# Shaping a minibinder for a Nitrospirota sigma factor

Our target was a sigma-70 family RNA polymerase sigma factor from Nitrospirota: MNSLATTYTESIGESRWAGQTQPPSTASVRSKEDQQLTARLLQGDDIAFGELVSTHHGALIRMAMGYVADREVAEEVVQDTWLAVIESLNSYEGRSSLRTWIFGILIHKAKDRGMREKRHTTFSAFESFDDDNEEAVDPSRFHQSGEWAGHWALPPQPWDDQTPEKLLASHQVVNAMQKAIDELPPILKDVLILRDVEGVDSQEVCTLLKITETNLYVRLHRARERVRVAVEQFLTDGRNEKDEPT

We began with this 69-residue minibinder: MSLKEELASMSEEELKFFAVFLVIKYGPGAFDDDIDTEEDAKEKAEKLGFPLEIAPSIYNVVMSEKEAQ

Folding the sequences together gives this model.
């Protein structure tokens, strides 16, 4: 936690404001909310901090689990992230959203911890976390998805409103989504969580992960497809098991 | 328990996952014909009987799909 966390914090601070650029843009509403939240946090408002944690803690854990094997280790990384947020909040100057800044700290710490865990257990034989998968682009699949987009029926029709068992499937759908996302490799999990679940802007996701927008969209497309398939399989298998009498 | 009651019992995080699933299941443009602002997503959630807390996630996923097109 010492030199590596300090190096990340100093890197953020040094690159931040030498050539101050502050044009407010379409993100100015979120920047105002971030400024108000930051001011509350700097005043020691425990309620504001609890709200911040409640909003992001689950996603931070899920992302950390992509870089470290044990949940207990992921929880340590996330706790270290929150400590670094508290210690560095005075240095947050709003060049990115507060959410993006927090996730940047997490990704740095999670990557560093995962590298140490690999060297501790495996003699550092496997070090790549960045793996582009060209197979994520499937032209026939892409065309089918595009054609379905504008013409679908409302969700409560054929799936949700037929039986009480299908009403229970909504919670099962959420549980299956969480499991499917947790099983994604980090390069797919990170983009899905940041962009679709947490709402981080595409430009900020690209900056955080050091990828192009084209690569972001390819990874998003593949992540969504893998999750859809996994959830549909779970719901099919679960439906068969629920029909068994005891 | 109705879908409305089940959704009302979900946490904000669970509603985010449900919103992402709707786009994955029903296609990338399902909501964007009517959604240009977060208020449009609120109106859509009301018409579908969803908790209003889902509206920011619906808006985000629709905007994310528009970017990819």
């Amino acid at each position: 936690m010492n030199s590596l966390a300090t190096t990340y914090t100093e890197s953020i601070g040094e690159s931040r404001w030498a050539g101050q650029t502050q044009p407010p843009s379409t993100a100015s509403v979120r920047s105002k909310e971030d400024q108000q939240l930051t001011a509350r946090l700097l005043q020691g408002d425990d309620i504001a901090f609890g709200e911040l944690v409640s909003t992001h803690h689950g996603a931070l854990i899920r992302m950390a689990m992509g870089y470290v094997a044990d949940r207990e280790v992921a929880e340590e990384v996330v706790q270290d992230t929150w400590l670094a947020v508290i210690e560095s909040l005075n240095s947050y100057e709003g060049r990115s959203s507060l959410r993006t800044w927090i996730f940047g700290i997490l990704i740095h710490k999670a990557k560093d911890r995962g590298m140490r865990e690999k060297r501790h257990t495996t003699f550092s034989a496997f070090e790549s976390f960045d793996d582009d998968n060209e197979e994520a682009v499937d032209p026939s699949r892409f065309h089918q998805s595009g054609e379905w987009a504008g013409h679908w029926a409302l969700p409560p029709q054929p799936w949700d409103d037929q039986t009480p068992e299908k009403l229970l499937a909504s919670h099962q759908v959420v549980n299956a989504m969480q499991k499917a996302i947790d099983e994604l490799p980090p390069i797919l999990k990170d983009v899905l969580i940041l962009r679709d679940v947490e709402g981080v802007d595409s430009q900020e996701v690209c900056t955080l992960l050091k990828i192009t927008e084209t690569n972001l969209y390819v990874r998003l497309h593949r992540a969504r497809e893998r999750v859809r398939v996994a959830v549909e399989q779970f719901l099919t298998d679960g439906r068969n098991e629920k029909d068994e009498p005891t | 328990m109705s879908l409305k009651e089940e959704l009302a019992s979900m946490s904000e995080e669970e509603l985010k996952f449900f919103a992402v699933f709707l786009v994955i299941k029903y296609g990338p443009g399902a909501f964007d014909d009517d959604i240009d602002t977060e208020e449009d997503a609120k109106e859509k959630a009301e018409k579908l009987g969803f908790p209003l807390e889902i509206a920011p996630s619906i808006y985000n996923v629709v905007m994310s799909e528009k970017e990819a097109q």

The site had a hydrophobic middle, including the target's Val173, Met177, Val197 and Val231, bordered by charged residues such as Arg195, Asp196 and Arg224. The binder laid its second helix across the hydrophobic part and met the charged border with its fourth, while its first helix reached the target's Ser170 and His171.

Every structure and effect described here was computed, and none was measured experimentally. Each step applied one or two mutations to the running best, initially the starting design.

## Step 1: F31Y

We opened with F31Y, and predicted binding was greatly reduced. The binder's Phe31 sat in a loop with no consistent hold on the target, yet with tyrosine there the binder could not be reliably placed. The contacts did not explain why one added hydroxyl cost so much, and we kept the starting design.

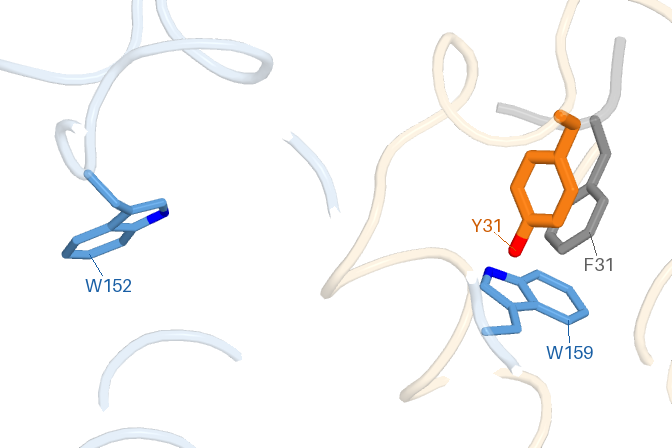
F31Y is shown near the target's Trp152 and Trp159, with the old side chain in gray, the new one in orange and target residues in blue. Here and below, any dashes link polar atoms that lie close in one sampled model; the discussion ignores those that don't recur across predictions.

## Step 2: S9Q/F21Y

The pair S9Q/F21Y improved predicted binding and became the running best. In the binder's first helix, Ser9 had only grazed the target's His171, and Gln9 found no lasting partner. In the second helix, Tyr21 lay against the target's Val173, Met177 and Val231, as phenylalanine had, keeping an aromatic ring on that hydrophobic patch. Elsewhere, binder Phe18 picked up target Val173, and binder Ala68 reached target His221. Since the mutations came together, neither could claim the credit.

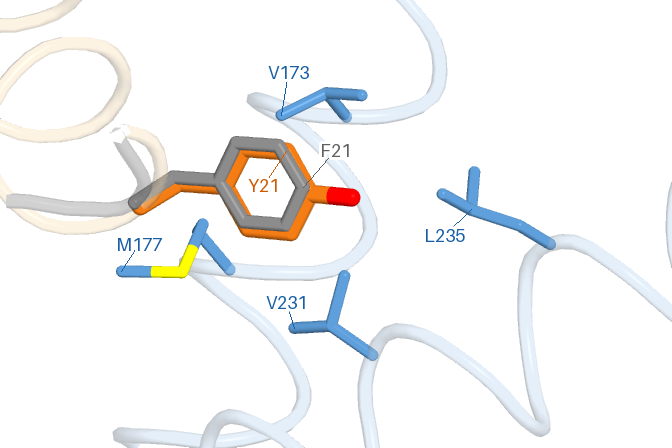
F21Y appears beside the target's Val173, Met177, Val231 and Leu235.

## Step 3: Y21N/K25E

With Y21N/K25E, predicted binding was sharply reduced, and no dependable bound arrangement emerged. Small, polar asparagine replaced the ring covering the target's hydrophobic patch. Meanwhile, the binder's Lys25, which had formed a salt bridge with target Glu232, took on its partner's negative charge. Either change could plausibly have done the damage.

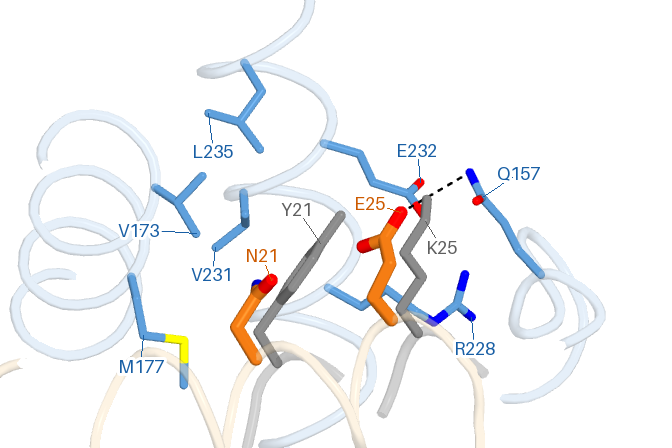
Y21N/K25E is drawn with target residues including Val173, Met177, Val231 and Glu232.

## Step 4: I24A

The mutation I24A was expected to reduce affinity substantially. From the binder's second helix, Ile24 had nestled among the target's Met177, Arg224, Val227 and Arg228. Alanine merely brushed the two arginines and target Trp152, and binder Val20 lost target Val197. A salt bridge gained between binder Glu65 and target Arg224 did not compensate. A lone methyl group was probably too small for this space.

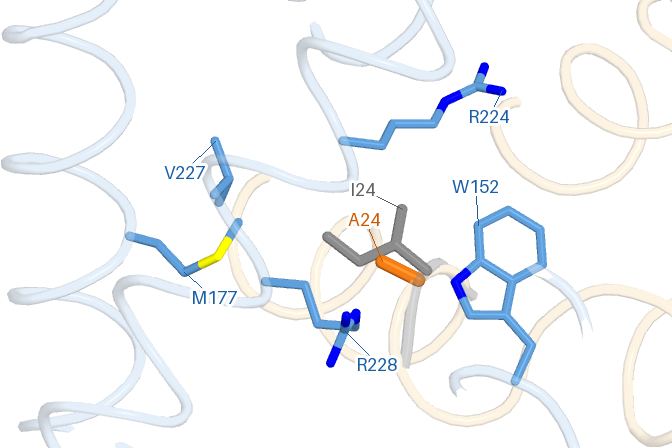
I24A is seen among the target's Trp152, Met177, Arg224, Val227 and Arg228.

## Step 5: F50L

F50L left predicted binding essentially unchanged. The binder's Phe50, in a loop, had rested against the target's Trp159, and leucine did likewise, although binder Ala68 lost touch with target His221. An aliphatic side chain apparently served as well as a ring here. With nothing gained, the running best kept Phe50.

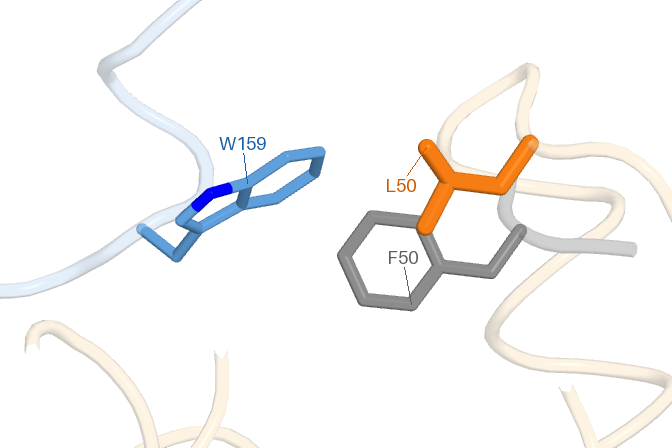
F50L is shown next to the target's Trp159.

## Step 6: F50K/A68R

Predicted binding was greatly reduced by F50K/A68R, and the complex could not be modelled with confidence. Binder Phe50 had leaned on target Trp159, while Ala68, in the binder's fourth helix, had sat against target Tyr217 and His221. Lysine may have suited the hydrophobic contact poorly, or arginine may have crowded a spot that fitted alanine. We could not separate the two.

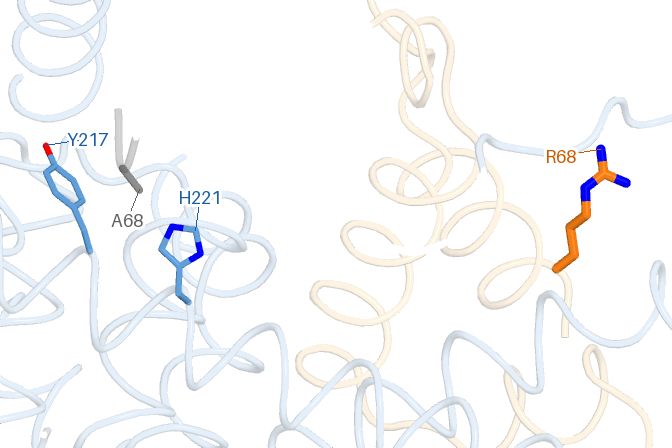
A68R, laid onto the earlier design's pose, appears with the target's Tyr217 and His221.

## Step 7: Y21L/F50L

Next came Y21L/F50L, which strongly reduced predicted binding. Binder Leu50 still met target Trp159. Binder Leu21 kept the target's Met177 and Val231 but traded Val173 for Leu168. The binder shifted, gaining contacts around its first helix while losing others from its second and fourth.

Because F50L alone had been neutral, suspicion fell on Y21L. Hydrophobicity by itself seemed insufficient at position 21, where a broad, flat ring may have helped seat the helix.

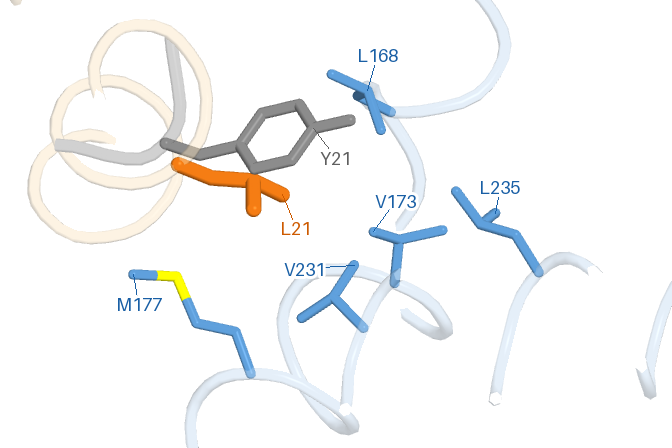
Y21L is drawn with the target's Leu168, Val173, Met177, Val231 and Leu235.

## Step 8: A68S

A68S was expected to enhance affinity, and it joined S9Q/F21Y in the running best. The binder's Ser68 preserved alanine's packing against target Tyr217 and His221 and added hydrogen bonds to target His221 and Arg224, including a backbone bond with the histidine. The likely advantage was a hydroxyl that could engage these polar neighbours with very little extra bulk.

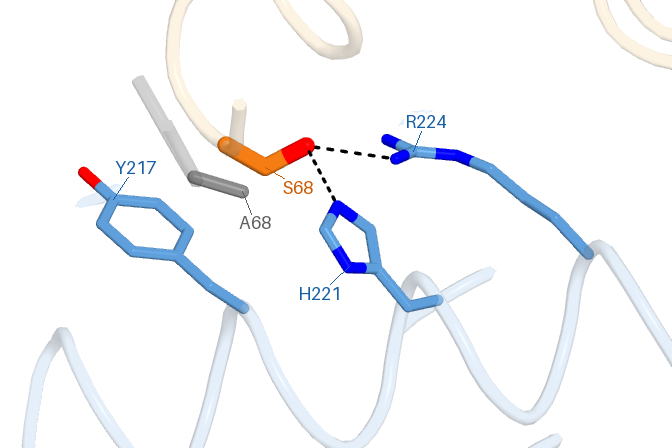
A68S is shown beside the target's Tyr217, His221 and Arg224.

## Step 9: S64A

One helical turn away, S64A reduced predicted binding. The binder's Ser64 had hydrogen-bonded to the target's Asp196 and Arg224. Alanine stayed against target Arg195 but could make neither bond, which probably explained the loss. A new contact between binder Glu6 and target His171 did not make up for it.

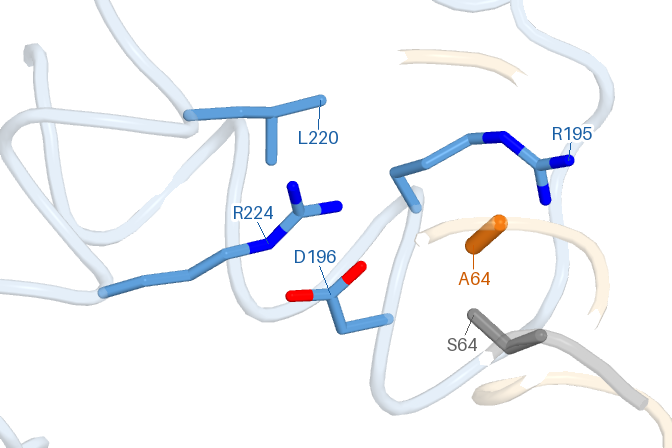
S64A appears among the target's Arg195, Asp196, Leu220 and Arg224.

## Step 10: I24L

After I24L, predicted binding was about the same. Binder Ile24 had touched the target's Met177, Arg224, Val227 and Arg228, with a backbone hydrogen bond to the last, whereas leucine retained only Arg224. Those contacts alone would have suggested a loss. Taken with alanine's result, this hinted that hydrophobic bulk mattered more than the exact partners. The running best kept isoleucine.

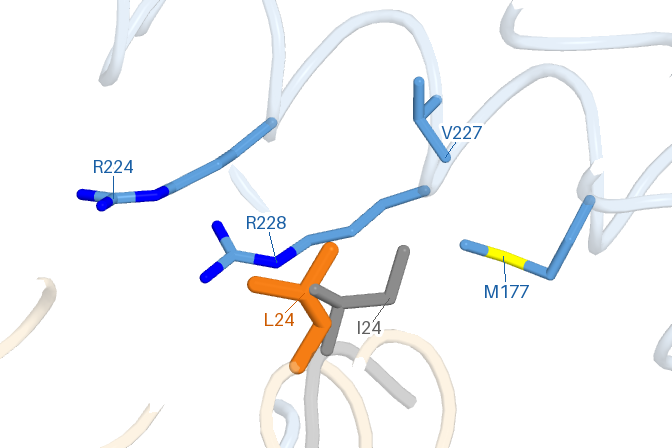
I24L is seen with the target's Met177, Arg224, Val227 and Arg228.

## Step 11: M10L/F31M

Two loop mutations, M10L/F31M, greatly reduced predicted binding and left the binder's placement uncertain. Binder Met10 had lain against target Ser170 and Val174, and in the running best, binder Phe31 touched target Trp159. Both replacements remained hydrophobic, so shape may have mattered, though we could not tell at which position.

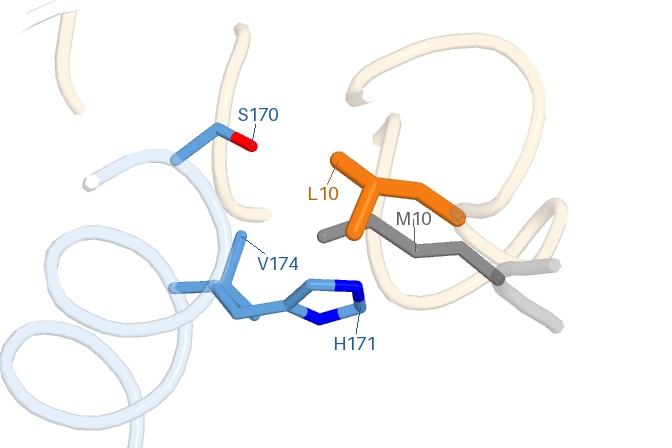
M10L is shown near the target's Ser170, His171 and Val174.

## Step 12: N60A/E67V

N60A/E67V was expected to reduce affinity severely, and it yielded no trustworthy model of the complex. In the binder's fourth helix, Asn60 had hydrogen-bonded to the backbone of target Arg195 and Asp196 and to the arginine's side chain. Binder Glu67 had formed a salt bridge with that same arginine, hydrogen-bonded to target Ser202 and rested on target Tyr217. Neither nonpolar replacement could supply those polar bonds, a likely cause of the combined loss.

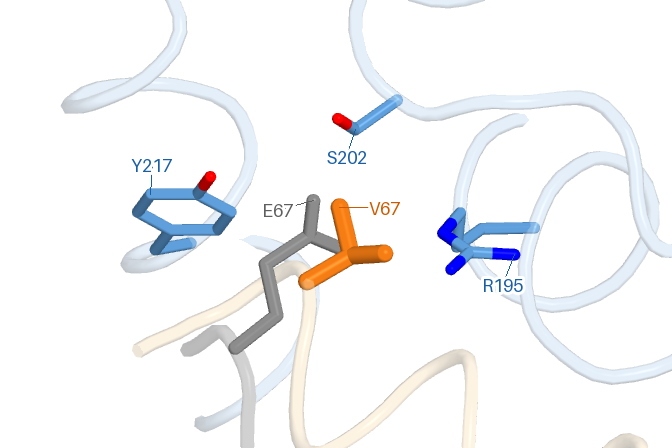
E67V, laid onto the earlier design's pose, is drawn with the target's Arg195, Ser202 and Tyr217.

## Step 13: E6Q/F18Y

Predicted binding held roughly level with E6Q/F18Y. Binder Gln6 kept glutamate's hydrogen bonds to target Ser170 but lost the one to the backbone of target His171. Binder Tyr18 stayed on the target's Val173 while exchanging Ser170 for Val174. The binder shifted, apparently accommodating both conservative mutations, and neither was carried forward.

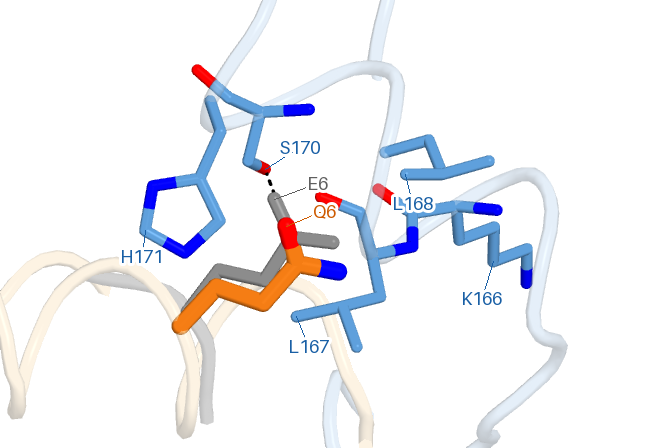
E6Q appears with target residues including Leu167, Ser170 and His171, with the old binder laid onto the new pose.

## Step 14: M10S/K16M

The combination M10S/K16M brought a large reduction in predicted binding. Binder Ser10 gave up methionine's hold on target Ser170 and Val174. Binder Met16 still touched target Val197 but lacked lysine's salt bridge to target Glu198. As the binder moved, its Phe17, Val20 and Ile24 also lost some hydrophobic packing. The shorter side chain, the missing charge or both may have unsettled the second helix.

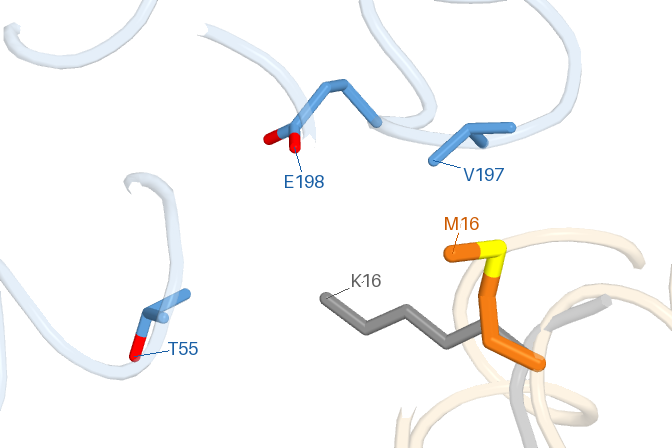
K16M is shown beside the target's Thr55, Val197 and Glu198.

## Step 15: L3I

L3I made no appreciable difference to predicted binding. Near the start of the binder's first helix, Leu3 had touched the target's Pro164 and Leu167, and isoleucine kept only the latter. The proline contact therefore seemed dispensable. The running best stayed as it was.

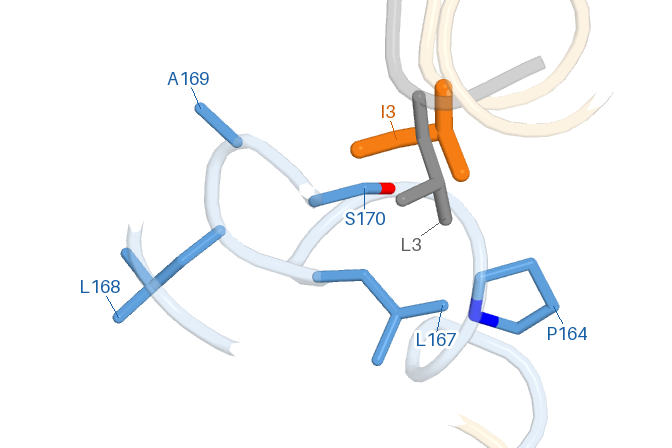
L3I is drawn with target residues including Pro164 and Leu167.

## Step 16: L22A

With L22A, predicted binding was effectively unchanged. Binder Leu22, in the second helix, had met target Leu167, while alanine met target Trp159 in a shifted pose. The binder's Leu3 and Glu6 gained contacts, even as Glu6, Phe18 and Ile24 lost others. These exchanges may have balanced out, and we retained leucine.

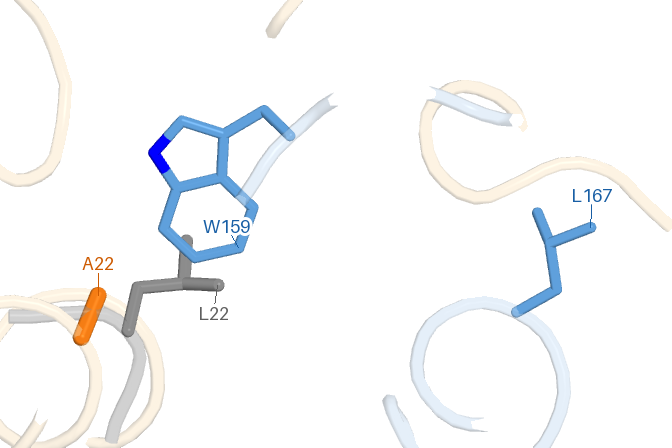
L22A is seen with the target's Trp159 and Leu167.

## Step 17: N60H

N60H was expected to reduce affinity. Binder His60 rested against target Gly199 and made none of asparagine's hydrogen bonds to target Arg195 and Asp196. The binder also shifted, costing its Ile24 and Tyr26 some packing. Although histidine is polar, its ring probably could not present donors and acceptors where the smaller amide had.

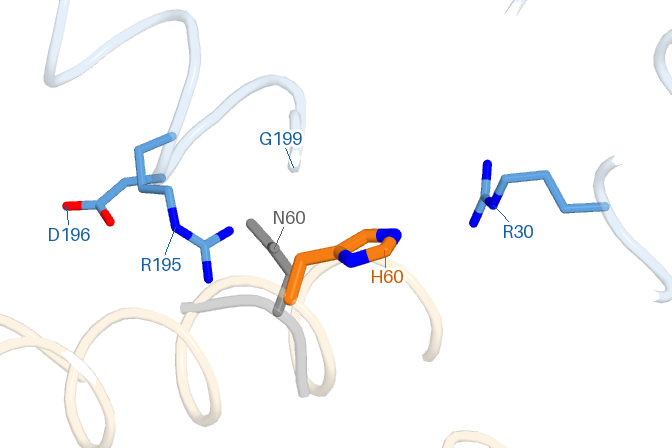
N60H appears among the target's Arg30, Arg195, Asp196 and Gly199.

## Step 18: E6S/Q69M

E6S/Q69M left predicted binding much as before and was not adopted. Binder Ser6 still hydrogen-bonded to target Ser170, though glutamate's bonds to the target backbone were gone. At the binder's tail, Met69 only skimmed target His221, as glutamine had. Both positions appeared tolerant of these changes.

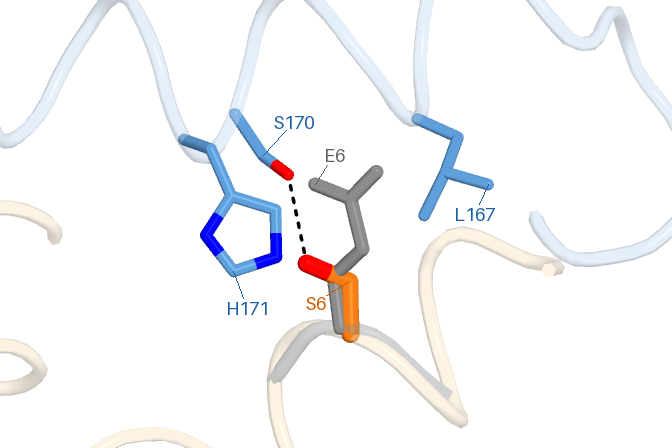
E6S is shown with the target's Leu167, Ser170 and His171, with the old binder laid onto the new pose.

## The design with S9Q/F21Y/A68S

The best design overall carried S9Q/F21Y/A68S, with improved predicted binding over the start and a confidently modelled interface.

Its sequence was: MSLKEELAQMSEEELKFFAVYLVIKYGPGAFDDDIDTEEDAKEKAEKLGFPLEIAPSIYNVVMSEKESQ

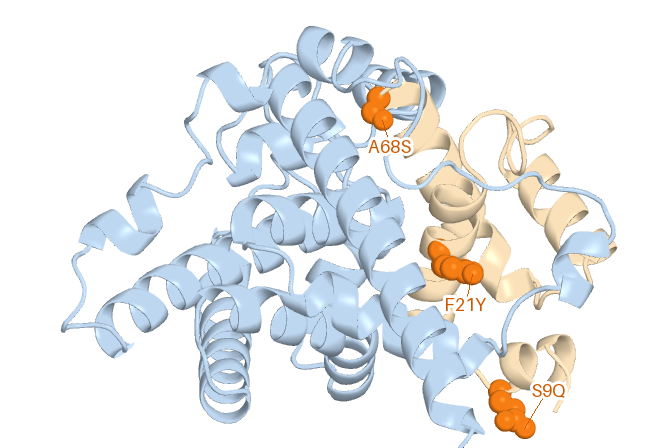
The whole final complex shows the target in pale blue and the binder in pale orange, with side chains that differ from the start as orange spheres.

So what did this target want from a binder? First, the predictions favored substantial hydrophobic side chains on the second helix. Binder position 21 did best with an aromatic ring against target Val173, Met177 and Val231, and binder position 24 with isoleucine or leucine. The binder's Phe17 and Val20 shared this face but were never varied.

Second, they favored compact hydrogen-bonding residues on the fourth helix: the binder's Asn60, Ser64 and Ser68, facing the target's Arg195, Asp196, His221 and Arg224. A single mutation supported each choice.

Third, they favored keeping the binder's Phe31 and, less certainly, its Met10 and its salt bridges from Lys16, Lys25 and Glu67, all four changed only within pairs. Binder positions 3, 6, 18, 22 and 69 tolerated the replacements tried, and position 50 accepted leucine.

The changes to avoid, by these predictions, were shrinking binder position 24 to alanine, removing the ring at 21, putting tyrosine at 31, and giving up the fourth helix's hydrogen bonds to the target's charged border.